User: The target is a bacterial GIY-YIG domain-containing protein: MKRPAIYMMTNKPNGTLYIGVTSHLIQRVFQHKNGITPGFTDRYNCKKLVYYEFFDDMENAILREKKLKGGPRKQKVRLIESINPEWIDLYEPICT

The starting design is a 75-residue minibinder: SEELIKEIVEYLKKANQEEMYKRAKEIVKSKELEKYIKALEYLIKNSKDEKVRRMARVQLFFIKEAEEELKAEQQ

This is the structural model for those sequences.
């Protein structure tokens, strides 16, 4: 197991948002980008990683993800823009 | 079964998250996968011990994640 993380995927700046939680960020984002497991991100073409947040504890990551999913879209957009105002794909930087 | 539930409860009370992660990888490859899922769902609904309920949710998350990884490898 790497590190617990939550993340957000999108199809375009201010586009459709997918919120997820994982124990292995790089591997999970790779799966989304390549459509390996069919689902929301494949259906809506959400292939860009635009936000992530690491945790030391999987339970806290799960709680965070549930809170964000249940909250308003503006909360998610504010989080993204606080660290990624241009909505660039963050995937390649985390792979190095 | 009552014996499986008792075993899982004892495990959840003392396991750390790395142990839970590794065990999930074993469970998804075993013939007892459905039994484990049902037992964890039962504990989430019915256990009076909040720690057991919380850790059951974590274990179930790891199992579901490992299931998705297995399906991805088969494609």
């Amino acid at each position: 197991m790497k590190r617990p993380a939550i993340y957000m995927m999108t199809n375009k700046p201010n586009g459709t948002l997918y919120i997820g939680v994982t124990s292995h960020l790089i591997q999970r984002v790779f799966q989304h980008k390549n459509g390996i497991t069919p689902g929301f991100t494949d259906r809506y073409n959400c292939k860009k990683l635009v936000y992530y947040e690491f945790f030391d504890d999987m339970e806290n990551a799960i709680l965070r993800e549930k809170k964000l999913k249940g909250g308003p879209r503006k909360q998610k957009v504010r989080l993204i823009e606080s660290i990624n105002p241009e909505w660039i794909d963050l995937y390649e930087p985390i792979c190095t | 079964s009552e014996e499986l539930i008792k075993e899982i409860v004892e495990y959840l009370k003392k396991a750390n998250q790395e142990e839970m992660y590794k065990r999930a990888k074993e469970i998804v490859k075993s013939k007892e996968l459905e039994k484990y899922i049902k037992a964890l769902e039962y504990l989430i609904k019915n256990s009076k011990d909040e720690k057991v309920r919380r850790m059951a949710r974590v274990q179930l998350f790891f199992i579901k994640e490992a299931e998705e990884e297995l399906k991805a490898e088969q494609q």

How does it sit on the target?

Advisor: All structures and binding changes here are computed predictions, not observations. Binder helix 4 makes most of the contact. Its V58, F61 and F62 cover a patch formed by target M1, V21, T22, M58, E59 and I62. Its R54 and E68 form salt bridges with target E59 and R28 respectively, while its E65 hydrogen-bonds to target T22 and S23. From helix 2, Q17 and Y21 rest against target M1.

User: Binder R57, in helix 4, has no steady contact. Does R57D diminish binding?

Advisor: No, predicted binding is enhanced, making this the running best. The aspartate forms a salt bridge with target K66, which may be what helps in this setting.

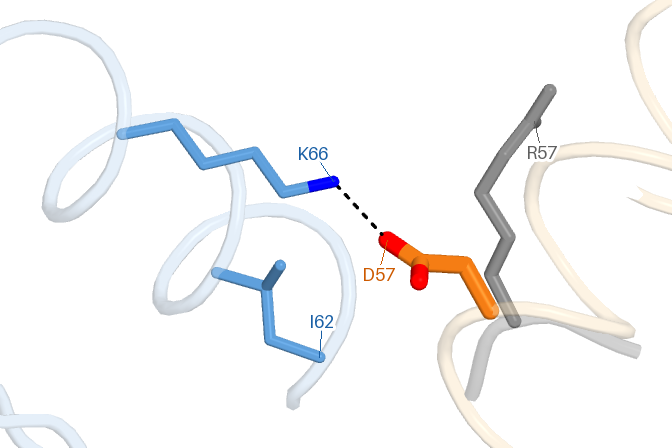
R57D near target I62 and K66, with the old side chain gray, the new one orange and target residues blue. Throughout, dashed lines are the polar contacts of just the one model drawn; the text counts only contacts that most of the models share.

User: Binder Q17 touches target M1 and D57 and hydrogen-bonds to the backbone of D56 and M58. In helix 4, M55 touches target E59, and F61 covers target V21, T22, M58 and I62. Is Q17E/M55R/F61H a better binder?

Advisor: Yes, it is predicted to be better and is carried forward. E17 bonds to the backbone of target M58 and E59, R55 only grazes E59, and H61 keeps target V21 and I62. A carboxylate may suit the exposed backbone amides where a target helix begins, despite acidic neighbours, but no single mutation can be credited.

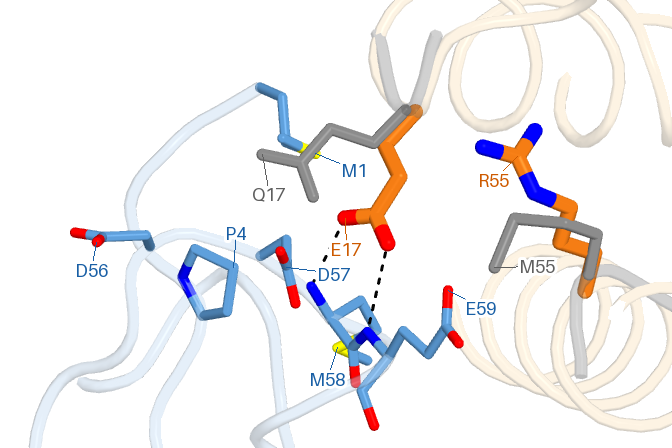
Q17E and M55R beside target M1, P4 and D56 through E59.

User: Binder E69, in helix 4, just brushes target Q27. Is E69D neutral?

Advisor: No, it is modelled as beneficial and becomes the running best. D69 hydrogen-bonds to target H24 and Q31, and both it and binder E65 form salt bridges with target R28. The shorter acid seems to fit this polar cluster better.

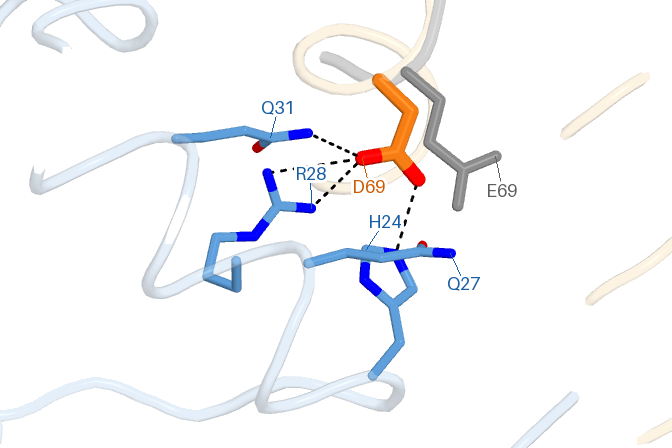
E69D among target H24, Q27, R28 and Q31.

User: Binder D69 holds that cluster, while in helix 2, E18 grazes target M1 and Y21 lies against it. Is binding diminished in E18Q/Y21R/D69T?

Advisor: Yes, predicted binding is greatly diminished. Q18 has no steady partner, R21 turns to target K2 and S23, and T69 merely skims target Q27. Losing the aspartate's network is a plausible cause, though the other mutations may contribute.

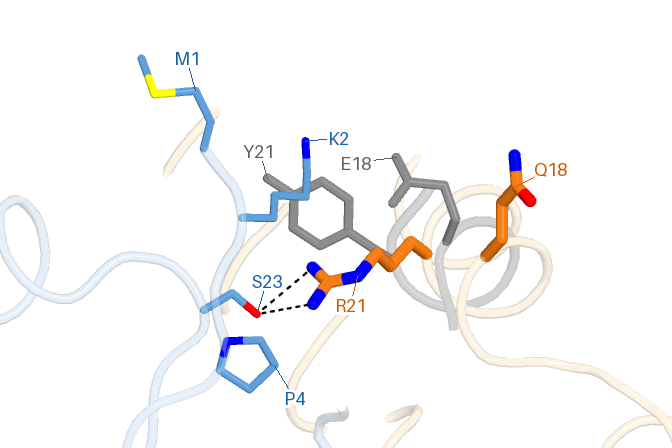
Y21R and E18Q near target M1, K2, P4 and S23.

User: Does changing only that light contact with target M1, through E18N, beat the running best?

Advisor: No, they are predicted to be on par, so E18 stays. Asparagine grazes target M1 too, and a new hydrogen bond from binder Q75 to the backbone of target I36 brings no evident benefit.

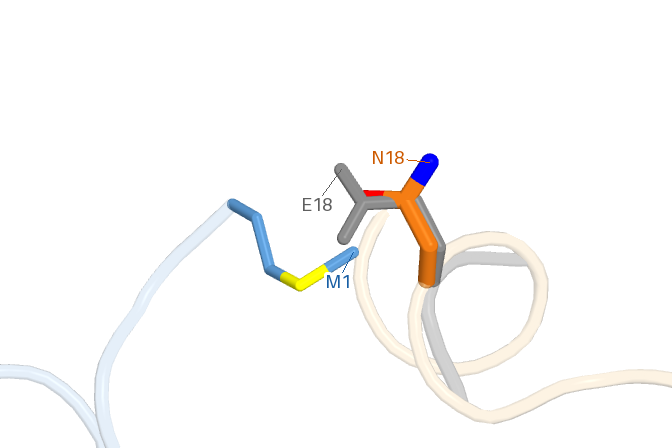
E18N beside target M1.

User: Binder E17 lies against target D57 and M58 and bonds to the backbone of M58 and E59. Is E17I neutral?

Advisor: No, it is computed to be strongly detrimental. Isoleucine makes no steady contact. The backbone bonds apparently outweigh any relief from removing a negative charge near target D57 and E59.

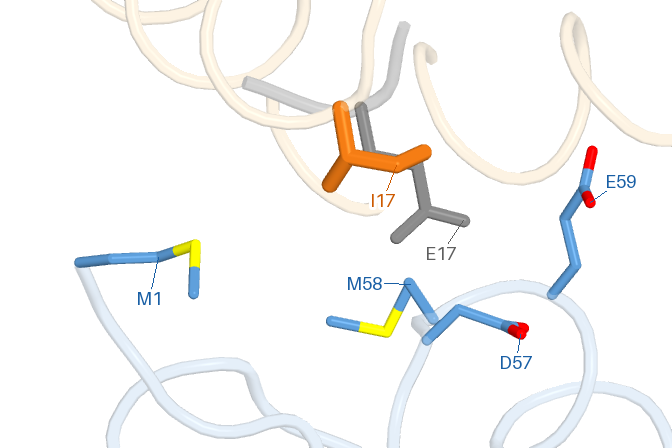
E17I near target M1, D57, M58 and E59.

User: Does a polar replacement for that backbone-bonding glutamate, E17H, diminish binding?

Advisor: Yes, sharply, in the prediction. Histidine still touches target D57 and M58 but lacks the backbone bonds, the likely cost. Binder Y21 and F62 also lose target M1.

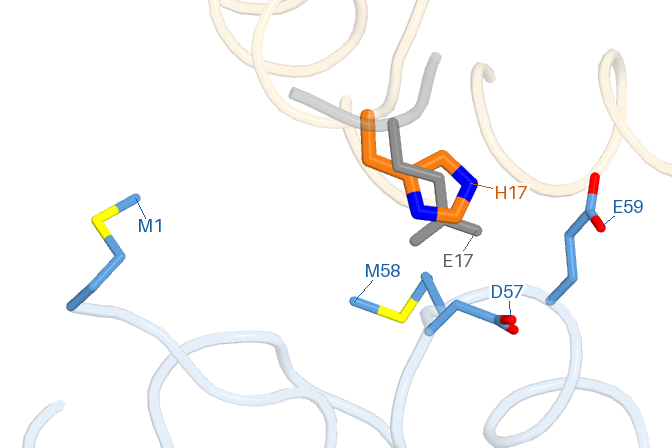
E17H with target M1, D57, M58 and E59.

User: Binder D57 pairs with target K66. Is the D57W mutant better than the running best?

Advisor: No, it is expected to be a poorer binder. Tryptophan leans on target K66 without a salt bridge, and its bulky ring may be ill suited to this charged spot.

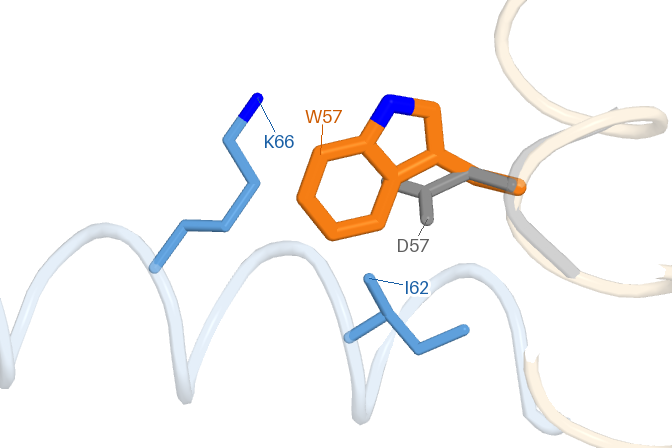
Binder D57W beside target I62 and K66.

User: Is E17F neutral, given the glutamate's bonds to the backbone of target M58 and E59?

Advisor: No, it is predicted to be very detrimental. The ring contacts target D57, M58 and E59, while binder Y21 and F62 lose target M1. Nonpolar contact seems a poor substitute for those hydrogen bonds.

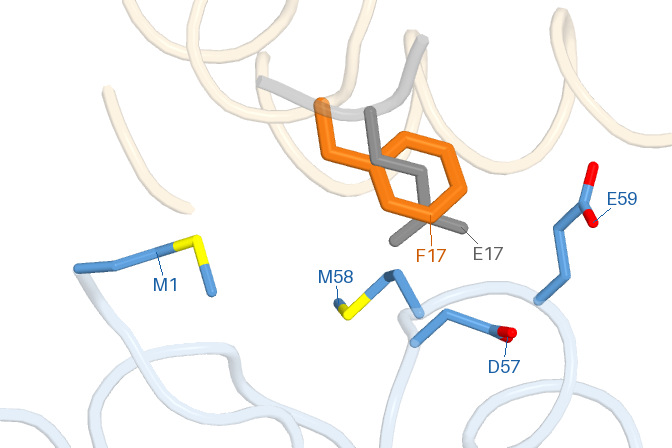
E17F near target M1, D57, M58 and E59.

User: Besides E17 on the target backbone, binder F62 touches target M1 and M58, and E65 engages target T22, S23, H24 and R28. Does E17S/F62L/E65Y diminish binding?

Advisor: Yes, predicted binding falls steeply. The mutant cannot be placed reliably, so its contacts are unknown. Removing both hydrogen-bonding glutamates may be responsible, but the mutations' effects cannot be separated.

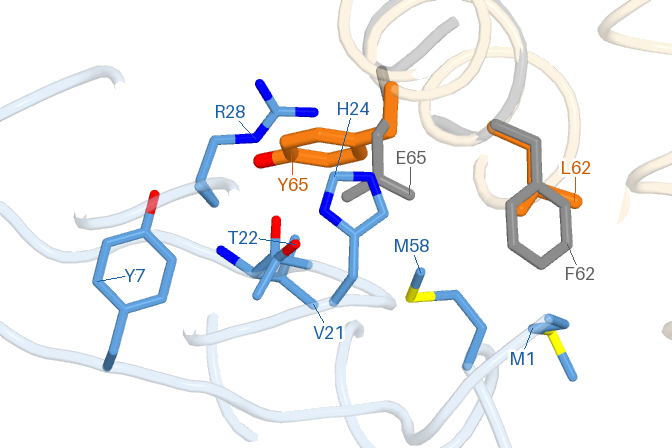
E65Y and F62L, laid onto the earlier design's pose, near target M1, Y7, V21, T22, H24, R28 and M58.

User: Does E65T alone, replacing the glutamate bonded to target T22, S23 and R28, give a better binder?

Advisor: No, it is modelled as far poorer, again without a trustworthy placement. Threonine probably lacks the reach and charge to link those residues.

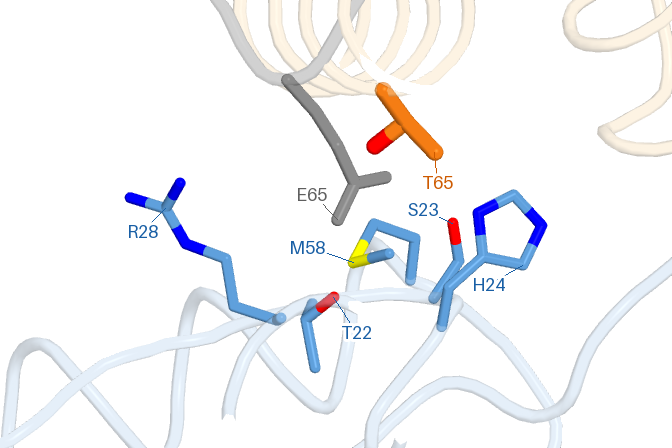
E65T with target T22, S23, H24, R28 and M58.

User: Binder E18 hardly reaches target M1. Is E18V neutral?

Advisor: No, it is predicted to be highly detrimental. The binder adopts a different pose, with V18 against target I62 and L63. A hydrophobic side chain here may encourage a competing arrangement.

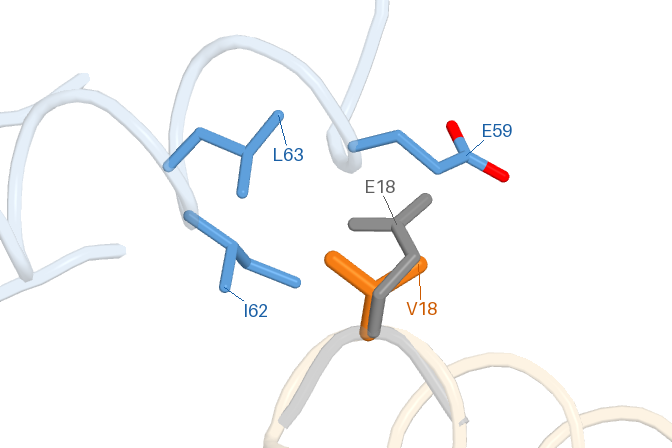
E18V near target E59, I62 and L63, with the old binder laid onto the new pose.

User: Binder D57R replaces the partner of target K66 with the original arginine. Is binding diminished?

Advisor: No, predicted binding is essentially undiminished, though the aspartate is kept. Arginine puts a like charge near target K66, so the contacts don't explain this. The salt bridge appears dispensable in the present design.

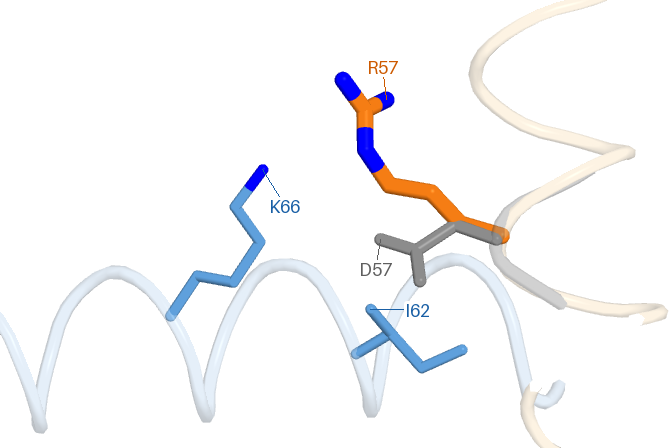
Binder D57R near target I62 and K66.

User: Returning to the glutamate on the backbone of target M58 and E59, is E17Y better than the running best?

Advisor: No, it is computed to bind far more poorly. Tyrosine touches target D57 and M58 and keeps the backbone bond to M58, but loses that to E59. A hydroxyl on a large ring presumably caps this helix less well than a carboxylate.

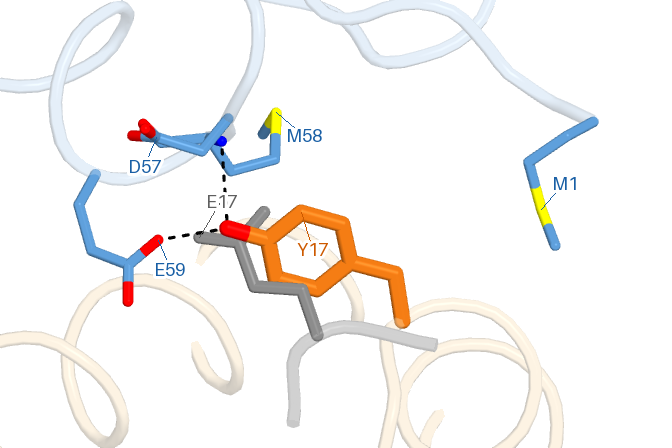
E17Y beside target M1, D57, M58 and E59.

User: Binder E18 and Y21 sit by target M1, and the terminal Q75 brushes target I36. Is E18N/Y21W/Q75E neutral?

Advisor: No, the prediction is detrimental. N18 has no steady contact, W21 shifts to target K2, E75 still brushes target I36, and binder F62 loses target M1. Since E18N alone is neutral, disruption around M1 by the tryptophan is plausible but unproven.

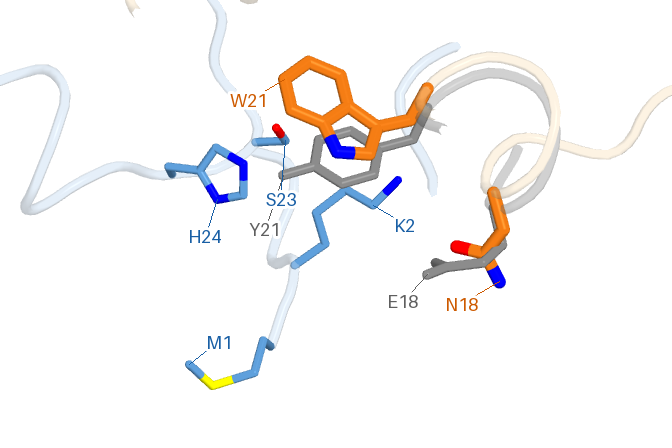
Y21W and E18N near target M1, K2, S23 and H24.

User: Binder F62 touches target M1 and M58, E68 pairs with target R28 and touches T37, and Q75 skims target I36. Does F62W/E68A/Q75N diminish binding?

Advisor: No, modelled binding is about the same, and the running best stands. W62 contacts target K2, S23 and M58. A68 rests on target R28 and bonds through its backbone to Q31, while N75 still skims target I36. The new contacts may offset the lost salt bridge, or that bridge may matter little.

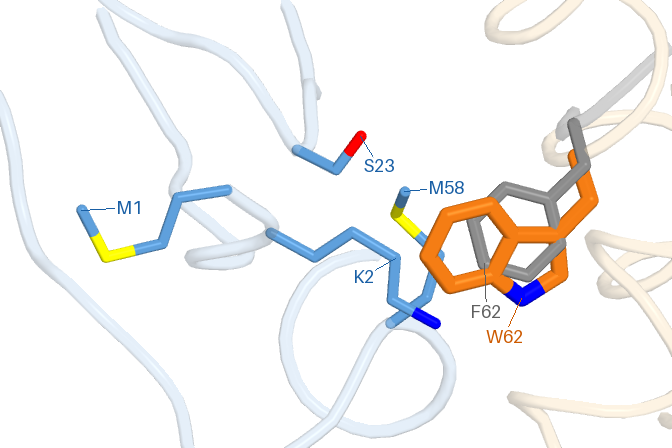
F62W among target M1, K2, S23 and M58.

User: In helix 4, V58 touches target M58, E59 and I62, F62 touches target M1 and M58, and A72 meets target Q31. Is V58I/F62M/A72E a better binder?

Advisor: No, it is predicted to be much poorer. I58 loses target M58 and M62 loses target M1, although E72 gains hydrogen bonds to target Q27 and Q31. Disturbed hydrophobic packing may outweigh those gains, but no mutation is isolated.

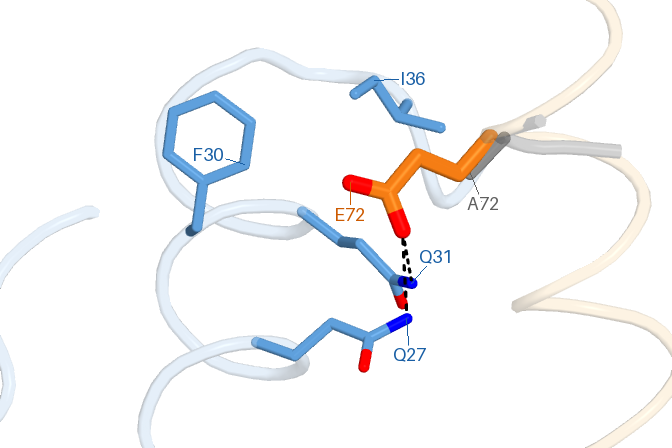
A72E near target Q27, F30, Q31 and I36.

User: Binder H61 rests against target I62. Is H61N neutral?

Advisor: Yes, it is predicted to be neutral, and H61 stays. Asparagine keeps that contact, suggesting a ring is unnecessary here.

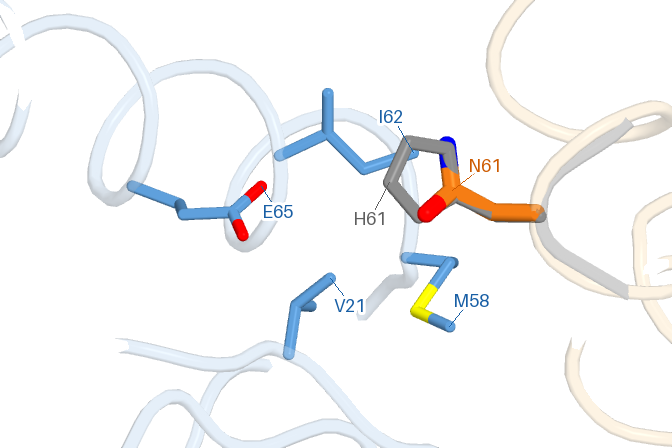
H61N with target V21, M58, I62 and E65.

User: Which design is best overall?

Advisor: The Q17E/M55R/R57D/F61H/E69D mutant, predicted to bind far better than the start, with a confidently modelled interface: SEELIKEIVEYLKKANEEEMYKRAKEIVKSKELEKYIKALEYLIKNSKDEKVRRRADVQLHFIKEAEEDLKAEQQ

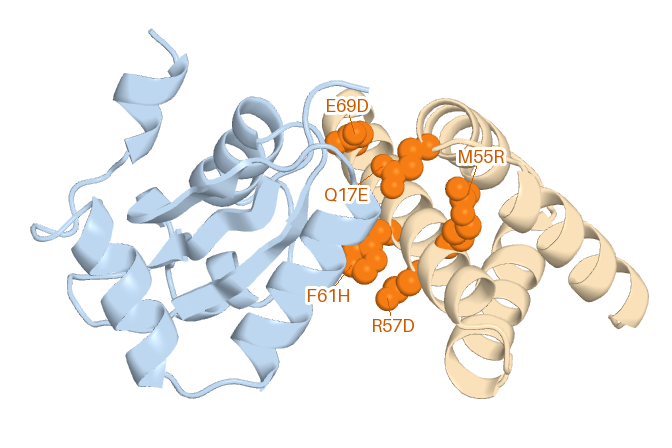
The whole final complex, with the target pale blue, the binder pale orange and side chains that differ from the start as orange spheres.

User: What does this target want from a binder?

Advisor: The predictions favor precisely placed acids: binder E17 on the backbone of target M58 and E59, binder E65 linking target T22, S23 and R28, and the shorter binder D69 among target H24, R28 and Q31. Between them, they appear to favor hydrophobic contact from binder Y21, V58 and F62 around target M1, M58 and I62, though that evidence comes from combined mutations. There is more freedom at binder position 57, which takes aspartate or arginine, and 61, which takes histidine or asparagine.

On the binder, the predictions argue against hydrophobic or aromatic residues at 17, valine at 18, tryptophan at 57 and threonine at 65.